Target, a rhodanese-like domain-containing protein from Clostridiaceae: MYKDIDITESIKLIDENKDLIILDVRTEEEYKEDGYIKNAKLIPLGRLLFSIDELDGYEDSPILVYCRRGSRSMQACEILEDNGFTELYNMMGGFSKLVNEGPKELWNK

Starting antibody Fv: VH: EVQLQQSGPDLVKPGASVKISCKTSGYTFIASRMHWVKQSHGKSLEWIGGIRAYSGKTSYNQKFKDKATMTVDKSSSTGYMELRSLTSEDSAVYYCTREDYDPDVNPYNIYWGQGTLVTVSS VL: DIQMTQTTSSLSASLGDRVTITCSASQGIGDSLNWYQQKPDGTVKLLIYYTDDLASGVPSRFSGSGSGTDYSLTISNLEPEDIATYYCQQFYRGTWTFGGGTKLEIK

Backbone model:
Amino acid sequence: MYKDIDITESIKLIDENKDLIILDVRTEEEYKEDGYIKNAKLIPLGRLLFSIDELDGYEDSPILVYCRRGSRSMQACEILEDNGFTELYNMMGGFSKLVNEGPKELWNK
Amino acid sequence: EVQLQQSGPDLVKPGASVKISCKTSGYTFIASRMHWVKQSHGKSLEWIGGIRAYSGKTSYNQKFKDKATMTVDKSSSTGYMELRSLTSEDSAVYYCTREDYDPDVNPYNIYWGQGTLVTVSS
Amino acid sequence: DIQMTQTTSSLSASLGDRVTITCSASQGIGDSLNWYQQKPDGTVKLLIYYTDDLASGVPSRFSGSGSGTDYSLTISNLEPEDIATYYCQQFYRGTWTFGGGTKLEIK
């Protein structure tokens, strides 16, 4: 089961968990052109199921999943949950909300 | 391009069951989520539930959890919804949808089937 | 359960008009709101996803806005092909609820 968390909770999670896996499920174009959360691993949603082995060893790690607004990352959380990942957080509002409301230090352009 | 082709129409008797198919084409069916929607004549759209194509896990609207059963067949890229214990209140058009994204242009989309008319008559 | 309300069940407008269709949720839905167009033949298409994102192939005269519990669909410069019923739909936490629909008629 995954948890929907807002931007404030997401920022706190990033700050408090040095071992947090940050998973970006946007397109490569979005990642390259719009910026990304520092240390995020990019696995676009359409490839996630077929690239699940890139997350081998992290099945019990905290993973924060984001996309542009929160819809694709919800689907990503469902895929990961079905594949044995146990601590999943969906960032509501996504990268768009983080850029508008969050500290600039958390993301690169 | 994703396309959804539904079976039917179906004319059925009260108390019987009906199983509607929804065959999909396009990119990756197993990474998608399929939803079923009811529309009674002259009325709004009503969500029945959703099914994860990869795992077969379901989420039902509480109103329909004793009426509908959703399944998928990954080998044929086809989803199914069975309606049981039919009454006249089950007469409606039933839509399948596929929640997916197009990697070329739009990373998110919801595609709709053409609808299946089910008529329950004595 | 999250209830979605479209107070206006039908609208009549002239070609070229600007029309706004509203939708309210019984609780906050975090902008998790789509708009659909259902043509008279029953065909349904996604118009707007996530409050204000235009779906592929949808004309720019369609736009969405809102936050919290209050959302709207605006159609500028009405065209004959815009004769349809318009539904809002929430998808907060993976469940769906549709509004009652707003039927748009053009004189």

The site combined a hydrophobic patch (Leu45, Leu49, Phe50), a basic loop (Arg68, Arg69) and a helix running from Ser71 to Asn83, with acidic residues toward its end. Antibody residues are marked HC (heavy chain) or LC (light chain) and numbered sequentially along each chain; unmarked residues belong to the target. All structures and binding effects here were predicted by computation, not observed in experiments.

In the first round, HC Y54N made the antibody a much weaker predicted binder. HC Tyr54, in CDR-H2, had rested against Leu49 and Asp82. The variant could not be placed reliably, so the loss of that packing was only a possible cause. The starting design remained the parent sequence.

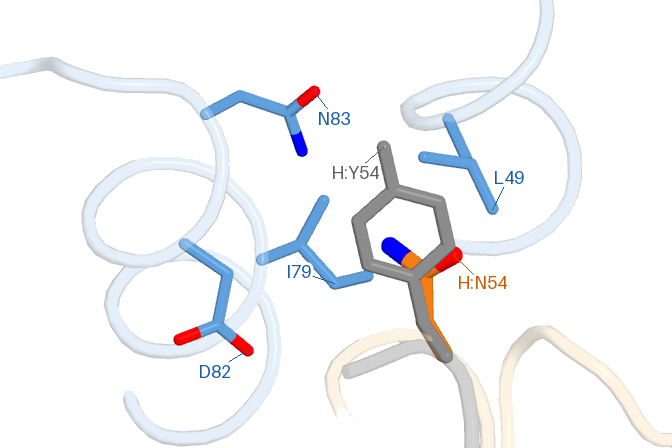
HC Y54N overlaid on the earlier pose near Leu49 and Asp82, with the old side chain gray, the new one orange and target residues blue. Only one of the repeated predictions is pictured each time, with dashes for its possible hydrogen bonds; the text counts only contacts that most of the models share.

With HC R52W/Y54K/Y101F, the modelled complex was far more stable, and this became the parent sequence. HC Trp52 gave up salt bridges to Glu81 and Asp82 and lay across Glu78, Ile79 and Asp82. HC Lys54 hydrogen-bonded to Asn83, while HC Phe101 in CDR-H3 kept Leu45 and exchanged Gly46 for Gln75 and Ile79. The antibody also shifted, bringing HC Ala31 onto Phe50 in place of HC Ile30. Burying Ile79 under two aromatic side chains may have helped, but no single change could be credited.

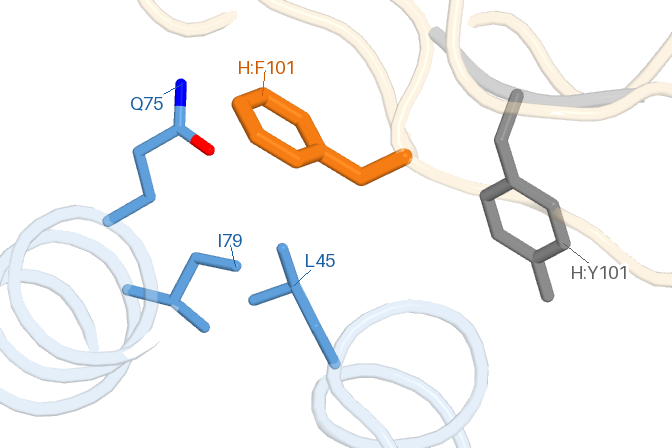
HC Y101F with Leu45, Gln75 and Ile79, the old binder overlaid on the new pose.

LC D31Y improved predicted binding and was carried forward. In CDR-L1, LC Asp31 had formed a salt bridge with Arg69 and hydrogen bonds with Ser71, whereas tyrosine kept only the packing against Arg69. The contacts alone did not explain the gain.

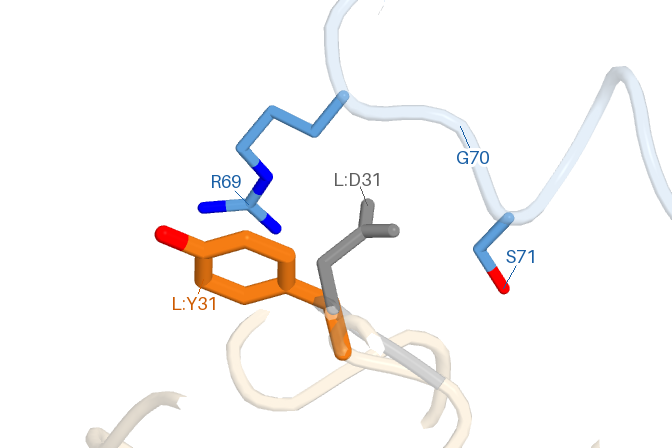
LC D31Y beside Arg69, Gly70 and Ser71.

When LC D52K was introduced into the parent sequence, computed binding declined sharply, and the change was dropped. LC Asp52 in CDR-L2 had paired with Arg69. Lysine put a positive charge beside that arginine, and LC Tyr50 lost its backbone hydrogen bond to it. Repulsion in place of attraction was the likely cause.

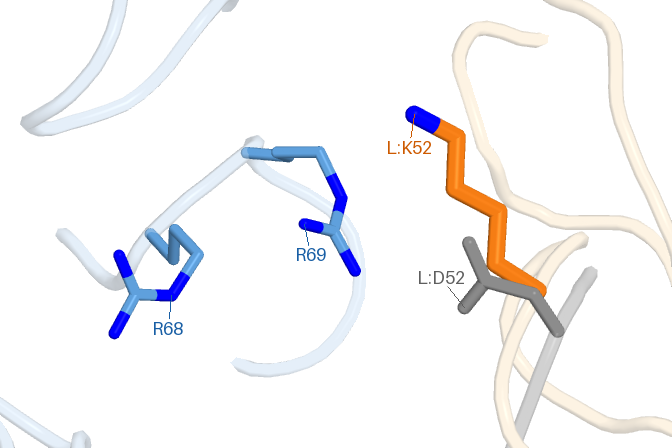
LC D52K beside Arg68 and Arg69.

The variant combining HC P107R with LC D52Y/R93F fell far short of the parent sequence in predicted binding and was set aside. Its placement was uncertain. HC Pro107 had made no lasting contact, but LC Asp52 had paired with Arg69, and LC Arg93 in CDR-L3 had held Tyr2 and paired with Asp4. Removing these charged partners plausibly contributed.

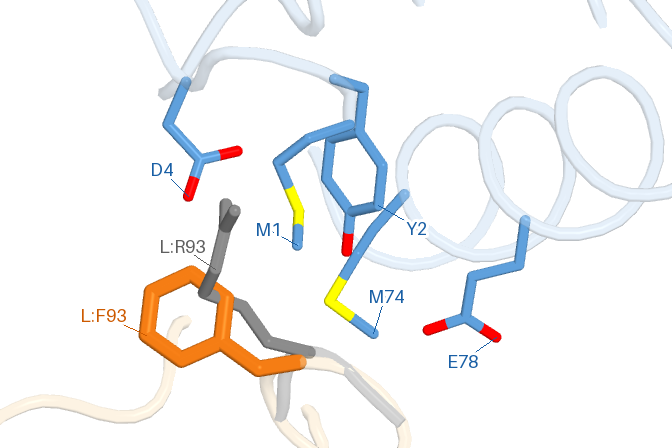
LC R93F overlaid on the earlier pose near Tyr2 and Asp4.

Once HC D102I and LC Y50F were introduced, the antibody was predicted to bind about as tightly as before, and neither was kept. LC Phe50 lost the hydrogen bond to Gln75 but still covered Ser71, Arg72 and Gln75, and also reached Leu45. HC Ile102 only grazed Gly46, where the aspartate had leaned on Phe50. The LC Tyr50 hydroxyl seemed dispensable, although opposing effects could have cancelled.

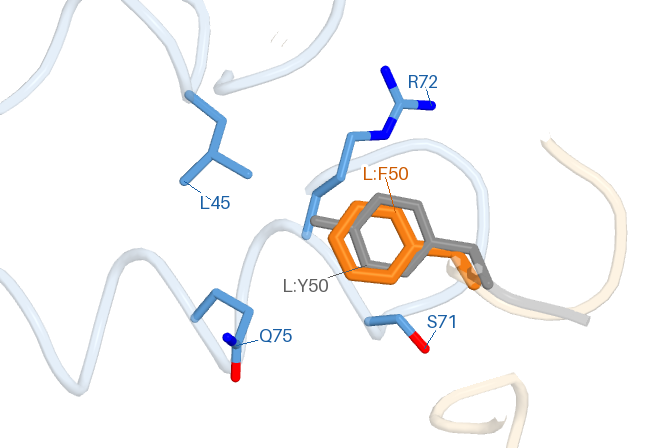
LC Y50F among Leu45, Ser71, Arg72 and Gln75.

With HC A31S/W52Y, the complex was expected to be less stable, so the parent sequence stood. HC Ser31 in CDR-H1 kept Phe50 and added Leu49, but HC Tyr52 reached only Asp82, releasing Glu78 and Ile79. The smaller ring may have covered too little of the helix, though the two changes were not separated.

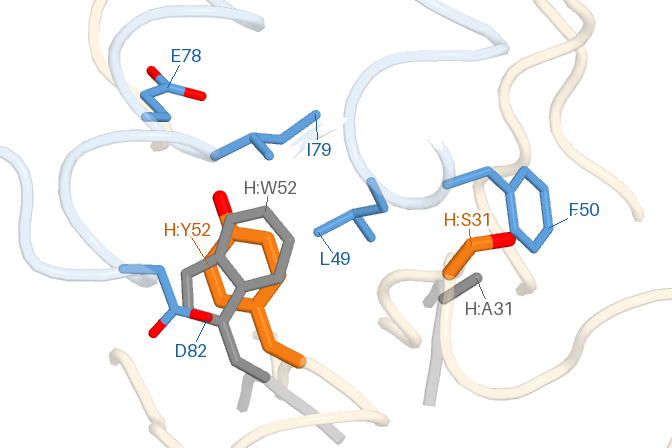
HC A31S/W52Y with Leu49, Phe50, Glu78, Ile79 and Asp82.

HC F101G severely impaired modelled binding and was discarded. Glycine had no side chain to replace the ring against Leu45, Gln75 and Ile79. The antibody moved, losing contacts with Gly46, Phe50 and Asn83, and a new salt bridge from HC Asp104 to Arg72 apparently could not compensate.

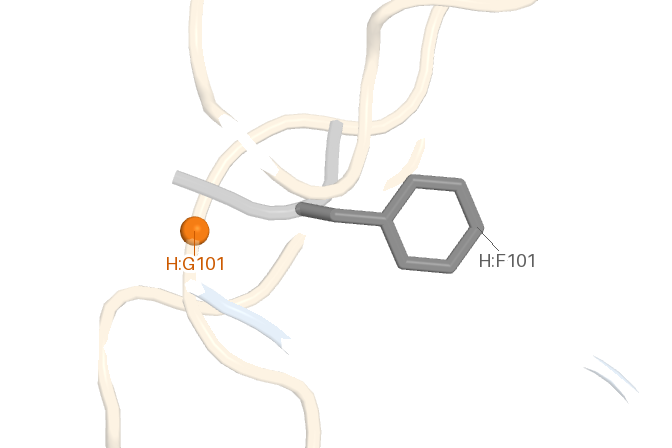
HC F101G, with the old binder overlaid on the new pose.

When LC Y31D/R93N entered the parent sequence, predicted binding fell steeply, and the pair was rejected. LC Asp31 recovered its polar contacts with Arg69 and Ser71, but this reversed an earlier gain. LC Asn93 hydrogen-bonded to Tyr2 without the arginine's packing or its salt bridge to Asp4, which probably deepened the loss.

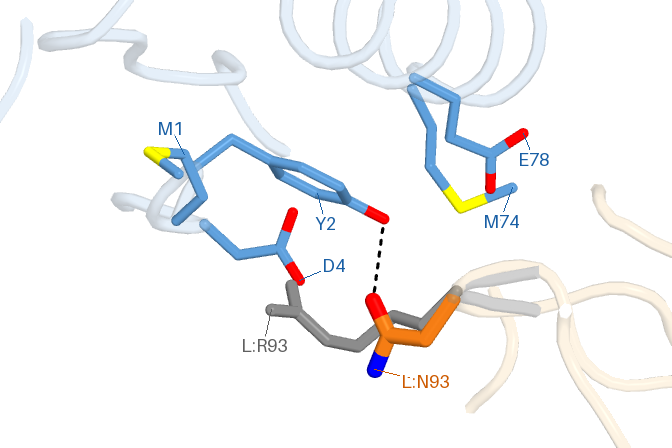
LC R93N near Tyr2 and Asp4.

The LC F91I variant underperformed the parent sequence in computed binding and was not retained. LC Phe91 in CDR-L3 had sat against Met74 and Gln75, which isoleucine only brushed. Hydrophobicity without the ring's reach appeared insufficient.

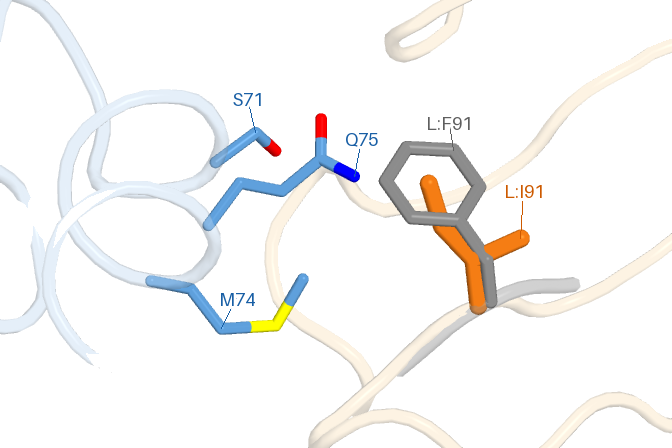
LC F91I beside Ser71, Met74 and Gln75.

Once LC S32H was introduced, the antibody became a far weaker predicted binder, so the serine stayed. LC Ser32 had hydrogen-bonded to Ser71. Histidine may have been too bulky for that close approach, but there was no dependable model of the complex to confirm it.

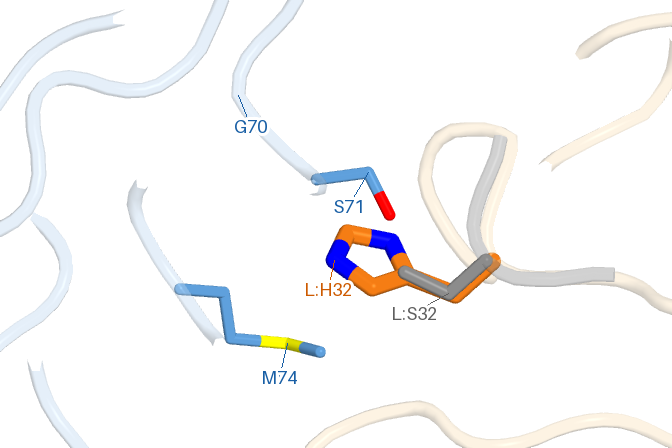
LC S32H overlaid on the earlier pose near Gly70, Ser71 and Met74.

With LC Y31L/Y50I/F91L, the predicted complex was much less stable, and the set was dropped. The three rings had covered Arg69, Ser71, Arg72, Met74 and Gln75, and their aliphatic replacements gave no well-defined binding mode. Broad, flat side chains may suit this surface better, though the individual effects remained unknown.

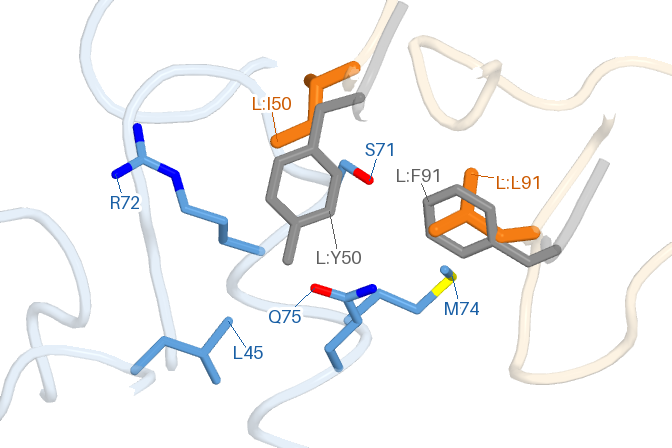
LC Y50I/F91L with Leu45, Ser71, Arg72, Met74 and Gln75.

LC G94L impaired predicted binding and was left out. Leucine preserved this CDR-L3 position's backbone hydrogen bond to Glu78 and added packing against it, so the contacts did not account for the loss. The loop may have needed glycine's conformational freedom.

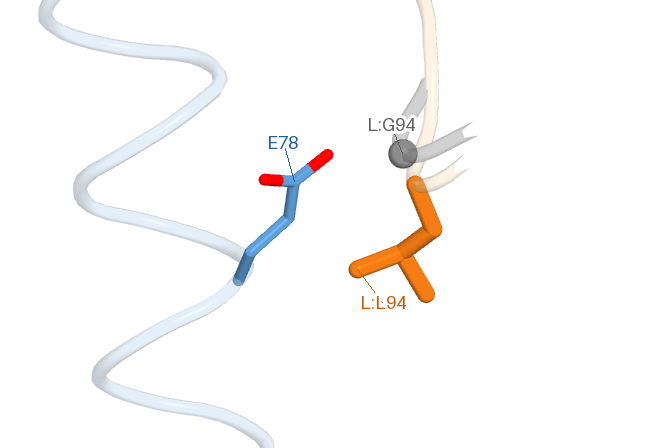
LC G94L beside Glu78.

When HC S55Y and LC D52Y were added to the parent sequence, modelled binding declined greatly, and neither was adopted. HC Ser55 had hydrogen-bonded to Asp82, and LC Asp52 had paired with Arg69; the variant could not be positioned with confidence. Every replacement of LC Asp52 had now accompanied a large loss, although crowding by HC Tyr55 could also have mattered.

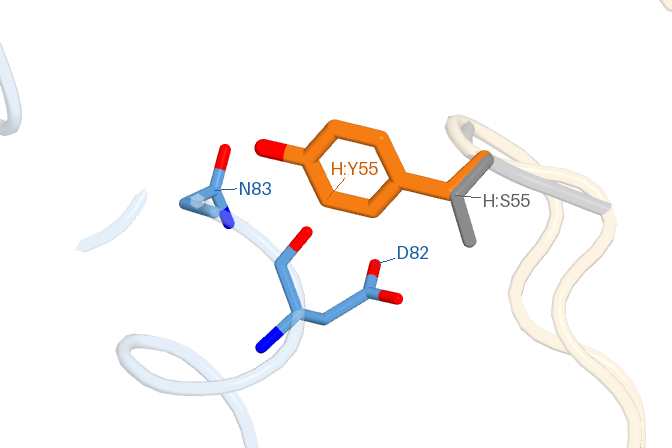
HC S55Y overlaid on the earlier pose near Asp82 and Asn83.

The variant pairing HC N106E with LC G30L outperformed the parent sequence in predicted binding and replaced it. LC Gly30 had scarcely reached Arg69 and Ser71, whereas leucine settled against Gly70 and Met92. HC Glu106 made marginal contact with Arg47, where asparagine had no regular partner. Added hydrophobic burial, charge attraction or both could have been responsible.

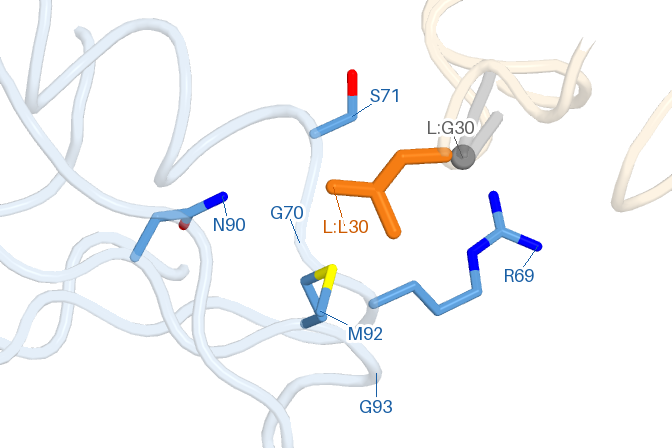
LC G30L near Arg69, Gly70, Ser71 and Met92.

Once HC K54H was introduced, the antibody became a weaker predicted binder, and the lysine was kept. Histidine traded the hydrogen bond to Asn83 for one to Asp82 and touched Leu49. HC Ile30 regained Phe50, but HC Trp52 came off Glu78, suggesting that the new contacts disturbed the fit along the helix.

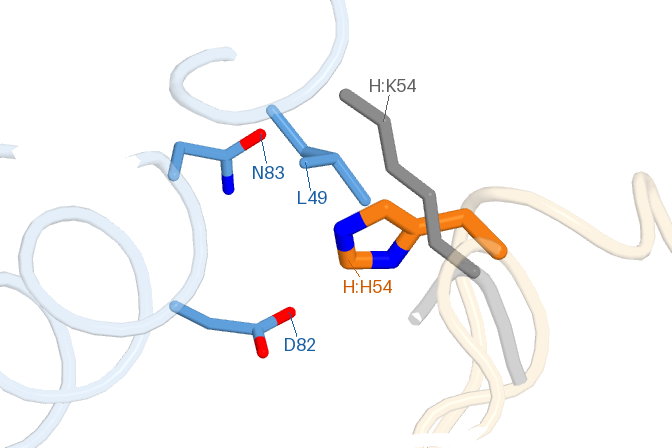
HC K54H with Leu49, Asp82 and Asn83.

With LC F91Q, the computed complex was far less stable, and the parent sequence stood. Glutamine lost Met74 and hardly reached Gln75, and the hydrogen bond between LC Ser32 and Ser71 disappeared. Together with the isoleucine round, this pointed to a need for a large nonpolar ring.

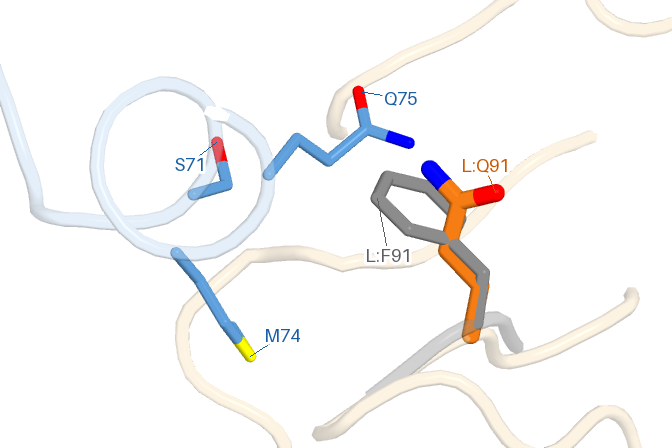
LC F91Q beside Ser71, Met74 and Gln75.

HC F101P strongly impaired predicted binding and was not taken forward. Proline met Gly46 instead of Leu45, Gln75 and Ile79, and HC Asp102 lost Phe50. Flexible glycine and rigid proline had both fared badly, so the missing ring was the likeliest shared cause.

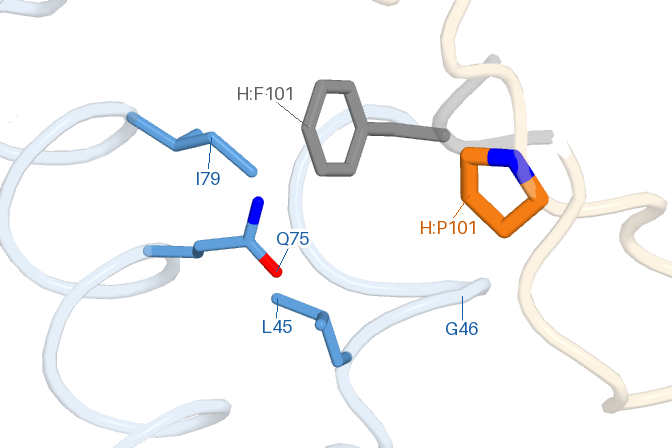
HC F101P with Leu45, Gly46, Gln75 and Ile79.

The best design overall carried HC R52W/Y54K/Y101F/N106E and LC G30L/D31Y. It was predicted to bind far better than the start, with a confidently modelled interface.

Final sequence: VH: EVQLQQSGPDLVKPGASVKISCKTSGYTFIASRMHWVKQSHGKSLEWIGGIWAKSGKTSYNQKFKDKATMTVDKSSSTGYMELRSLTSEDSAVYYCTREDFDPDVEPYNIYWGQGTLVTVSS VL: DIQMTQTTSSLSASLGDRVTITCSASQGILYSLNWYQQKPDGTVKLLIYYTDDLASGVPSRFSGSGSGTDYSLTISNLEPEDIATYYCQQFYRGTWTFGGGTKLEIK

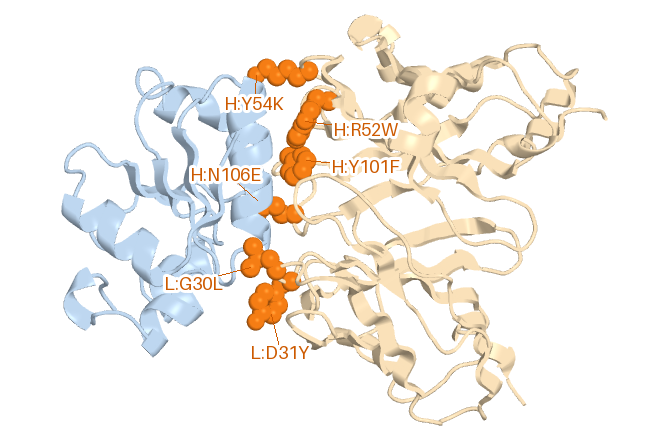
The final complex, with the target pale blue, the binder pale orange and side chains that differ from the start as orange spheres.

The predictions favored aromatic side chains along the target's helix, most clearly HC Phe101 against Leu45, Gln75 and Ile79, and LC Phe91 against Met74 and Gln75. Combined changes also supported HC Trp52 over Glu78, Ile79 and Asp82, a ring at LC position 50, and LC Leu30 near Met92. Beside Arg69, LC Tyr31 was preferred to aspartate. Around this packing, the models favored matched polar partners: LC Asp52 for the basic loop, HC Lys54 for Asn83 and, less certainly, LC Arg93 for Asp4. They argued against a positive charge at LC position 52, added bulk at LC Ser32 or LC Gly94, and smaller or polar replacements for the two central phenylalanines.